The target is a DUF3347 domain-containing protein from Flavobacteriaceae.

Target sequence: MKYKFFIPVFFVMLAFTACKNDTKNNTPETVEVDSADDITQNATKERSAKKEKVSFNDSKMEMVYRHYINLKDALVSTNTENASVAASELITAFNNAEAADTALKAAQNIVAANDIEEQRAAFVVVTTETENLLKDNVVSGTIYKQYCPMAFNNTGASWLSGSSDIMNPYFGDKMLRCGRIEAKIE

Starting nanobody, numbered sequentially along the chain: QVQLVESGGGLVQAGGSLRLSCAASGFISNVWRMEWYRQAPGKEREGVASLFAFGHGTRYADSVKGRFTISRDNAKNTVYLQMNSLKPEDTAVYYCNVRSLTGDGKPYSYWGQGTQVTVSA

Computed backbone of the complex, before any changes:
């Protein structure tokens, strides 16, 4: 027999991608491949794709939201230094918004941690407290509450985003698209 | 006063196997990392295996890759270290470590008292 298939142990990693619900059924451009002039258009396309400005009835809430999103984006990029910087700015915004001590302590833990995994653990608490501050203060636009069931050892964790696109802050590049929209804050 | 209790250590011949267990005496909130460390006589404590809260990620020291497996039983709140193909250089006291966040978001670390593993030639 010339065709012998040896299944190496490497396929065990496939269970790790259980969030590969990467259905492109809603993506029209399967050829969404680049073009010669796409540098500017790609930037415009990324800005316009399911992203809209979110406005608040209070500028303090806008500052909380902005620094929360910067923190989320740093965790998506697995950037411990940028996460620490964004969390420092978020602490100032939390103080100005009179956030609960729990919010402040969780953000302080992100600043102090040198481990991305510890930062991501504390981010769960920051997300909950940020949602509590923002939920009744949105005037226009949409905040998406997104959820990954595999985060926190398969107990799940949420985050907030201004985009309907899934960019997972708990796994970063390891499982960037793991998640779904669970709720909208409008 | 939550305590971690290791068990399953002992004397084993080279090439043999042991399974270490680490059980918590009570509830620990927001566990984000579980680890095994070891310390041989006259040496610094070293990390052996890690299990991360975000997904099913594991990490192993190079000296134990392919021989040791960390795992967890959530129903029993227990962490395991399966040690196969044991070598005399695996002789050490093995410690369980659990990293958590308190309810107000402060980092906290729990350590067990250790269990002796001795691998004879």

All structures and changes in binding described here were predicted by computation, and none was measured.

## Round 1: P107V

The substitution P107V, in the nanobody's CDR3, underperformed the starting design in silico. Neither version could be placed on the target with confidence, so contacts offer no explanation. Valine frees a backbone that proline holds in a ring, but whether that mattered is unknown. The starting sequence was kept.

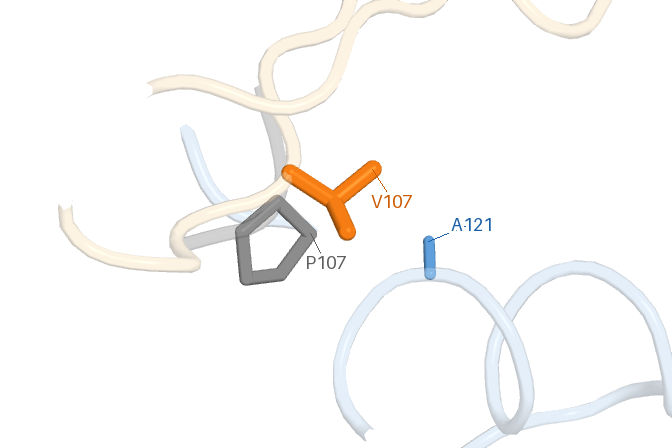
P107V near target A121, with the old binder laid onto the new pose, the old side chain in gray, the new one in orange and the target's residues in blue. Here and below, any dashes link polar atoms that lie close in one sampled model; only those that persist from model to model count as bonds in the text.

## Round 2: G103P

Predicted affinity rose with G103P, also in CDR3. The nanobody now had a credible position on the target, in which its P103 just grazed target T102. So light a touch is unlikely to explain the gain. Glycine is the most flexible residue and proline the most constrained, so the substitution may instead have steadied the loop in a useful shape. This variant became the best design so far.

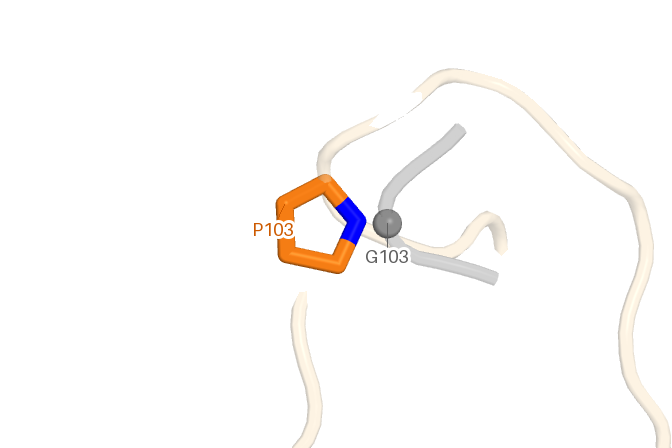
The G103P substitution, with no target residue close enough to be drawn.

## Round 3: L51F and F52I

Two CDR2 substitutions, L51F and F52I, together ranked far worse. Beforehand, binder L51 had only brushed target N153, while binder F52 rested against target E117 and hydrogen-bonded to N153 through its backbone. Afterward the complex could not be modelled reliably. A bulkier residue at 51 might have distorted the loop, or branched isoleucine might have been a poor replacement for the flat ring at 52. Their effects could not be separated, and both were discarded.

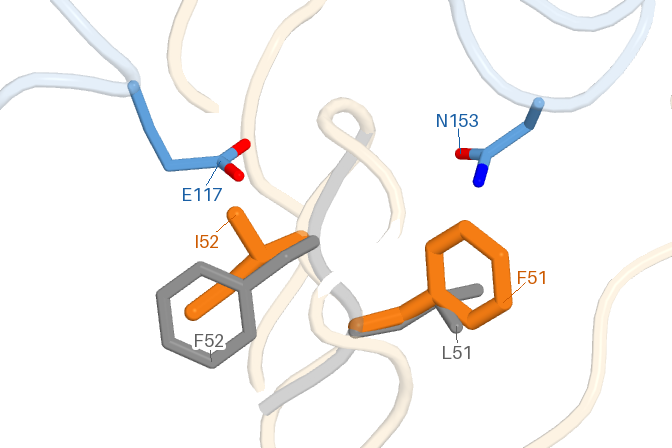
L51F and F52I near target E117 and N153, with the variant laid onto the earlier design's pose.

## Round 4: K106G

With K106G in CDR3, predicted binding was stronger. Binder K106 had lain against target K105, bringing like charges close together. The glycine made only a faint contact with target N109, and binder P107 stopped packing against that asparagine. The design thus improved while giving up contact, plausibly because it shed an electrostatic repulsion or because glycine let the loop turn more easily. K106G was carried forward with G103P.

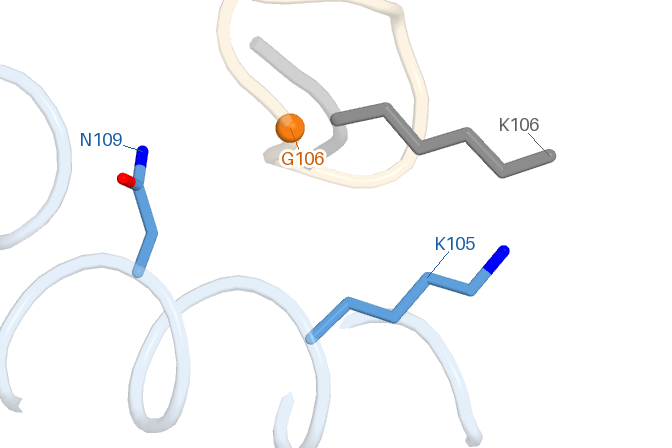
K106G beside target K105 and N109.

## Round 5: P107N

The CDR3 substitution P107N ranked lower than the best design so far. The proline had lightly touched target N109 and E118, whereas the asparagine found no lasting partner, and the nanobody moved on the target. Binder W32 gained contact with target F152, and binder A53 and R72 with target N153, but binder F54 lost its packing against target E117.

Since valine had also fared worse here, the proline's value probably lay in shaping CDR3 more than in its slight contacts. P107 stayed.

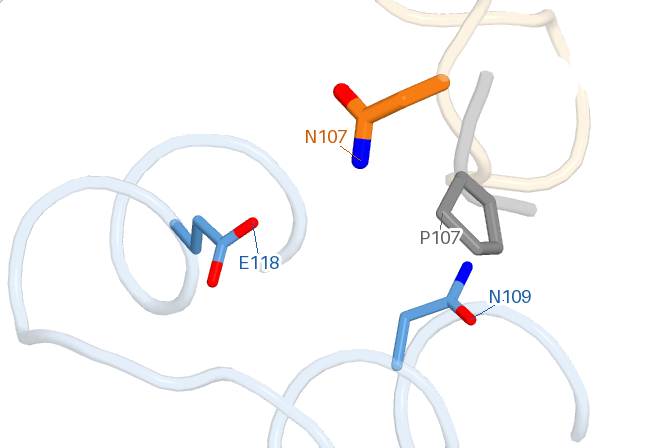
P107N with target N109 and E118.

## Round 6: F54W

Predicted affinity fell sharply with F54W in CDR2. Binder F54 had nestled among target E117, R120, A121, A151, F152, Y170 and F171, with its backbone hydrogen-bonded to E117. These residues form a pocket between a helix and nearby loops, lined by aromatic rings, alanines and the hydrocarbon portions of charged side chains. With tryptophan, no dependable binding mode emerged. Its larger double ring was probably too much for a site that suited phenylalanine, and F54 was retained.

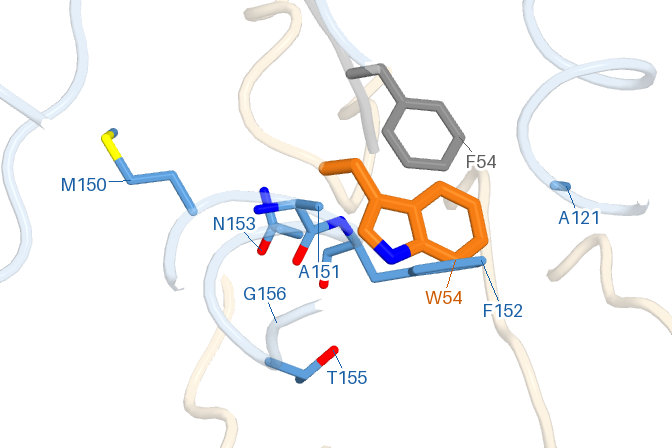
F54W near target A121, A151, F152 and N153, with the variant laid onto the earlier design's pose.

## Round 7: A53G

A53G, at the adjacent CDR2 position, outperformed the best design so far in silico. The alanine had packed against target F152 and made backbone hydrogen bonds with both F152 and target E117. The glycine merely skimmed target E117 and N153, and the nanobody settled differently. Binder W32 and L101 now met target F152, and binder D104 hydrogen-bonded to target T102. In exchange, D104 lost its salt bridge to target K105, and binder G105 its backbone hydrogen bond to target N109.

In this sequence, the smaller residue may have allowed larger hydrophobic side chains to reach target F152, although so many changes leave the cause uncertain. A53G was kept.

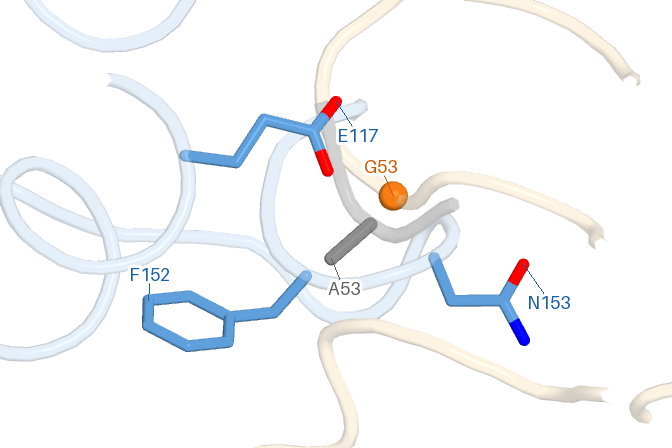
A53G among target E117, F152 and N153.

## Round 8: F52Y

The CDR2 substitution F52Y left the ranking essentially unchanged. Tyrosine leaned on target E117 just as phenylalanine had, and its hydroxyl gained no hydrogen bond to the target. Nearby, binder F54 lost contact with target F171 at no evident cost. The shared six-membered ring appeared to do the work at position 52, and the design kept its phenylalanine.

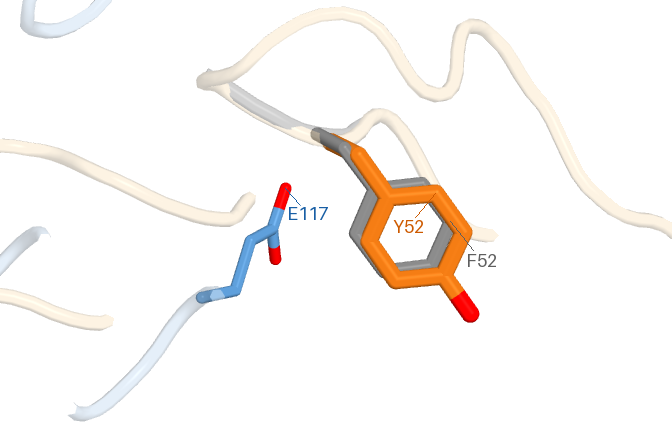
F52Y next to target E117.

## Round 9: G105W

Predicted binding was much weaker with G105W in CDR3. Binder G105 had sat just within reach of target N109, A122 and V125. Tryptophan did pack against target T102 and V125, but the nanobody was repositioned. Although binder H56 gained contact with target F171, binder R33 lost its salt bridge to target E117, and binder D104 lost both its hydrogen bond to target T102 and its packing against target K105.

The large ring seems to have won local contact by displacing the loop from the target's helices, at the expense of more valuable interactions. It was rejected.

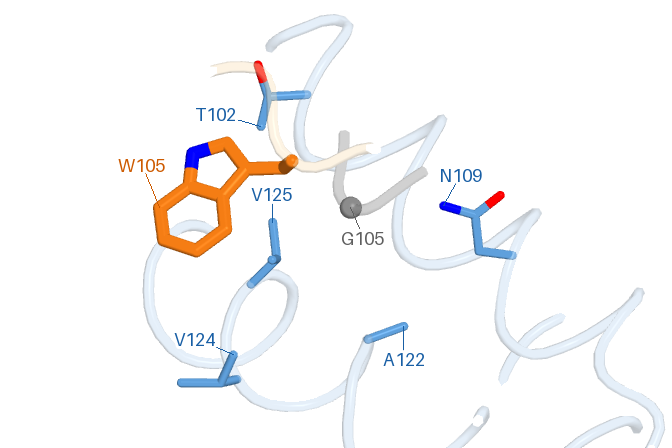
G105W with target T102, N109, A122, V124 and V125.

## Round 10: F52H and G105H

Combining F52H in CDR2 with G105H in CDR3 ranked far lower. Binder F52 had rested on target E117, and binder G105 had lain near target N109, A122 and V125, but the variant had no trustworthy placement. Histidine is smaller and more polar than the rings that worked at 52, and it adds bulk at 105, where tryptophan had done badly. Either change or both could have been responsible, and neither was adopted.

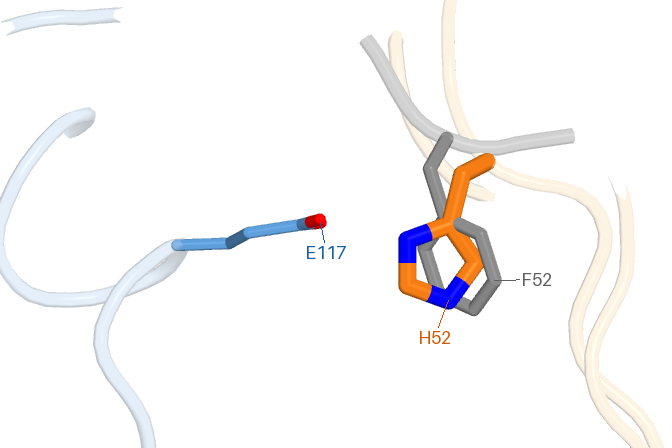
F52H beside target E117.

## Round 11: F54G

On its own, F54G in CDR2 underperformed by a wide margin in silico. It removed the ring that had filled the pocket formed by target E117, R120, A121, A151, F152, Y170 and F171, and the model no longer settled on a convincing complex. Taken with the tryptophan result, this suggested that the pocket needed to be filled by a side chain of the right size. The best design so far kept F54.

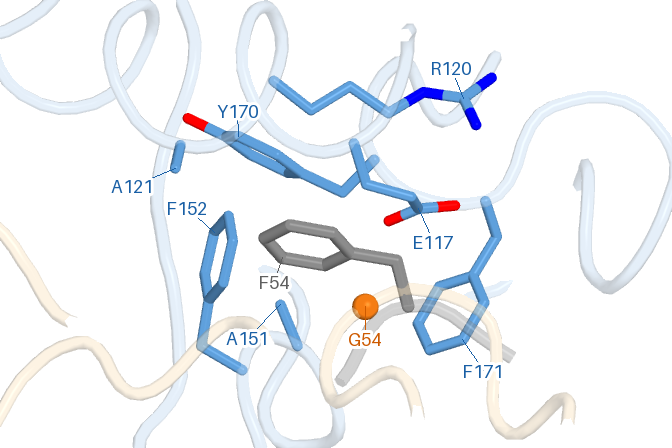
F54G with target E117, R120, A121, A151, F152, Y170 and F171.

## Round 12: F54G and G105A

Predicted affinity also fell steeply when F54G was paired with G105A in CDR3. The nanobody took up a different position, in which G54 traded the pocket contacts for a backbone hydrogen bond to target N153, and A105 only grazed target V125. Binder N30 and V31 formed hydrogen bonds to target T155 and N153 respectively, and binder R59 a salt bridge to target D115. Lost were the packing of binder N30 on target F152, that of binder W32 on target E118, and the salt bridge from binder R33 to target E117.

The new polar contacts evidently did not make up for the losses. Because F54G alone had already done so poorly, little could be concluded about G105A. Both were dropped.

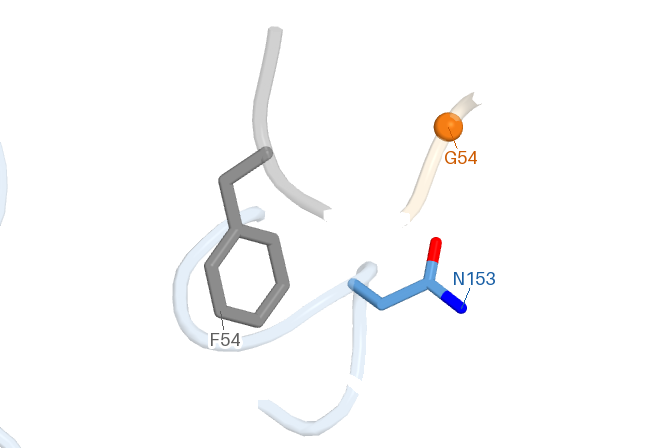
F54G near target N153, with the old binder laid onto the new pose.

## Round 13: S29R and N30R

The CDR1 pair S29R and N30R ranked better than the best design so far. Binder position 29 had no persistent contact with the target as either serine or arginine. At 30, arginine preserved the asparagine's packing against target F152 and added a hydrogen bond to the backbone of target G156. Binder F27 also came to rest against target T155.

Arginine suits such a site because its hydrocarbon stem can lie along a ring while its tip donates hydrogen bonds farther away. The contacts pointed toward position 30, but the substitutions were made together and a contribution from R29 could not be excluded. Both were carried forward.

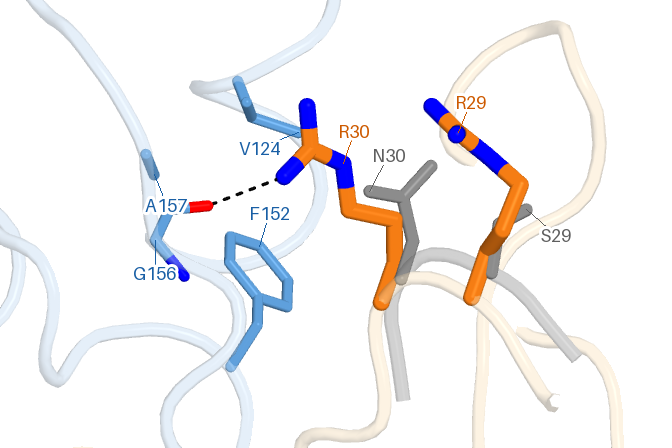
S29R and N30R with target V124, F152, G156 and A157.

## Round 14: F54R

F54R in CDR2 made predicted binding far weaker. The phenylalanine had been seated among target E117, R120, A121, F152, Y170 and F171, and with arginine the complex could not be predicted with confidence. Although E117 offered an opposite charge, a flexible, charged side chain was probably a poor match for a largely hydrophobic pocket bordered by target R120. F54 remained.

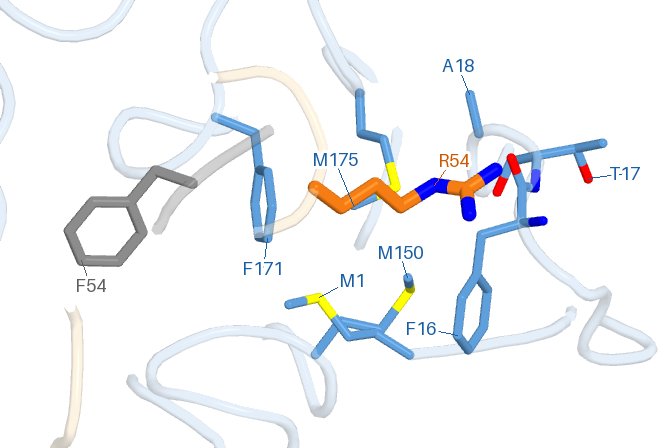
F54R near target residues including M150, F171 and M175, with the variant laid onto the earlier design's pose.

## Round 15: G53A

Restoring alanine in CDR2 with G53A produced about the same ranking. Binder G53 had by now formed a backbone hydrogen bond to target E117. The alanine made only glancing contact with target E117 and N153, while binder H56 gained packing against E117.

The advantage glycine had shown in round 7 was therefore not apparent once the CDR1 arginines were present, suggesting that it depended on the surrounding sequence. With no gain from the reversal, G53 stayed.

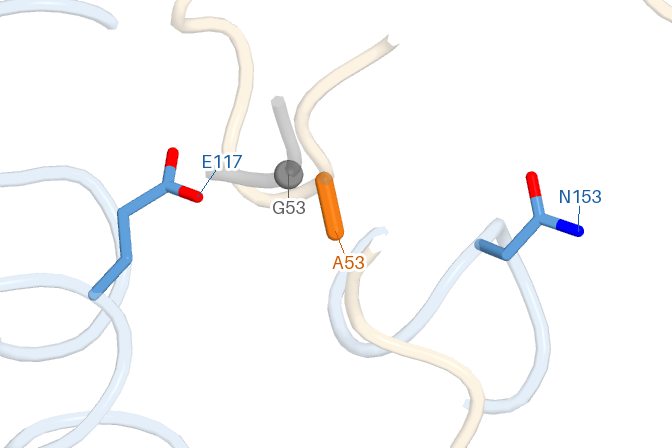
G53A beside target E117 and N153.

## Round 16: R30A

The CDR1 substitution R30A ranked much worse. Alanine still packed against target F152 but could not supply the hydrogen bond to the backbone of target G156, and the nanobody moved. Binder G53 gained backbone hydrogen bonds with target F152 and N153, and binder N74 bonded to the backbone of N153. Meanwhile, G53 lost its bond to target E117, binder F27 left target T155, and binder F54 lost contact with target A121.

Because R29 was still present, this round showed that the side chain at 30 mattered in its own right, probably by helping to hold the nanobody in its orientation. R30 was retained.

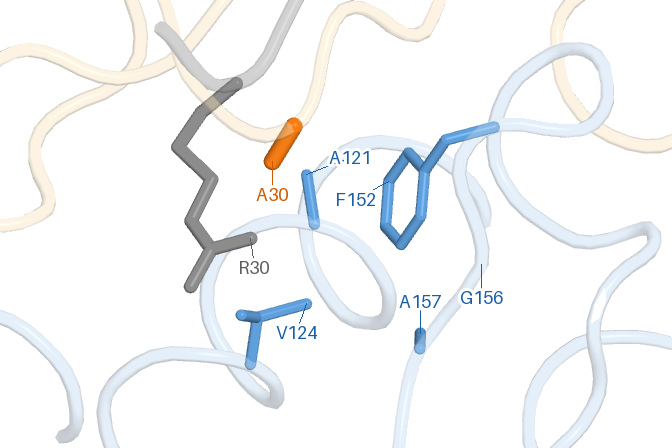
R30A with target A121, V124, F152, G156 and A157.

## What the predictions favor

The best design overall came from round 13 and carried S29R, N30R, A53G, G103P and K106G. It ranked far higher than the starting nanobody and had a confidently predicted interface.

Final sequence: QVQLVESGGGLVQAGGSLRLSCAASGFIRRVWRMEWYRQAPGKEREGVASLFGFGHGTRYADSVKGRFTISRDNAKNTVYLQMNSLKPEDTAVYYCNVRSLTPDGGPYSYWGQGTQVTVSA

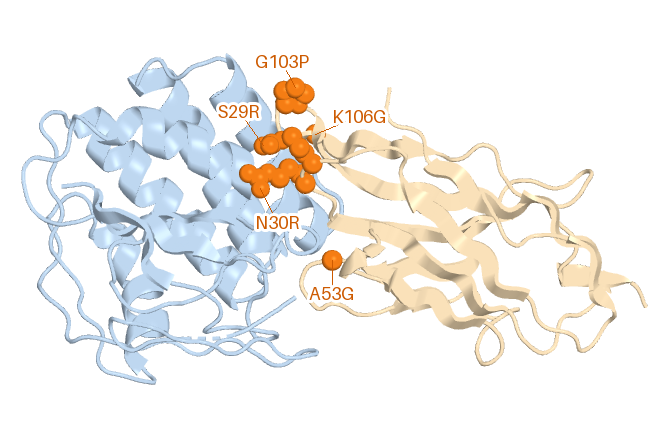
The whole final complex, with the target in pale blue, the binder in pale orange and the side chains that differ from the start as orange spheres.

The predictions favored phenylalanine at binder position 54, filling the pocket of target E117, R120, A121, F152, Y170 and F171. They also favored arginine at 30, long enough to lie against target F152 and hydrogen-bond to the backbone of target G156. Phenylalanine and tyrosine served about equally at 52, against target E117, as did glycine and alanine at 53 once the CDR1 arginines were in place.

Other modelled contacts came from positions that were never varied. Binder W32 and L101 packed against target A121 and F152, and binder R33 formed salt bridges with target D115 and E117. Binder H56 hydrogen-bonded to target R120, and framework R72 to target N153. Binder F27 and V31 rested on target T155 and N153 respectively, while binder D104 engaged target T102, K105, A106 and N109.

In CDR3, the predictions favored residues that seemed to shape the loop more than to grip the target: proline at 103 and 107, and glycine at 105 and 106. They argued against lysine at binder 106 beside target K105, bulk at binder 105, cutting R30 back to alanine, and, most consistently, replacing F54 with a larger, much smaller or charged residue.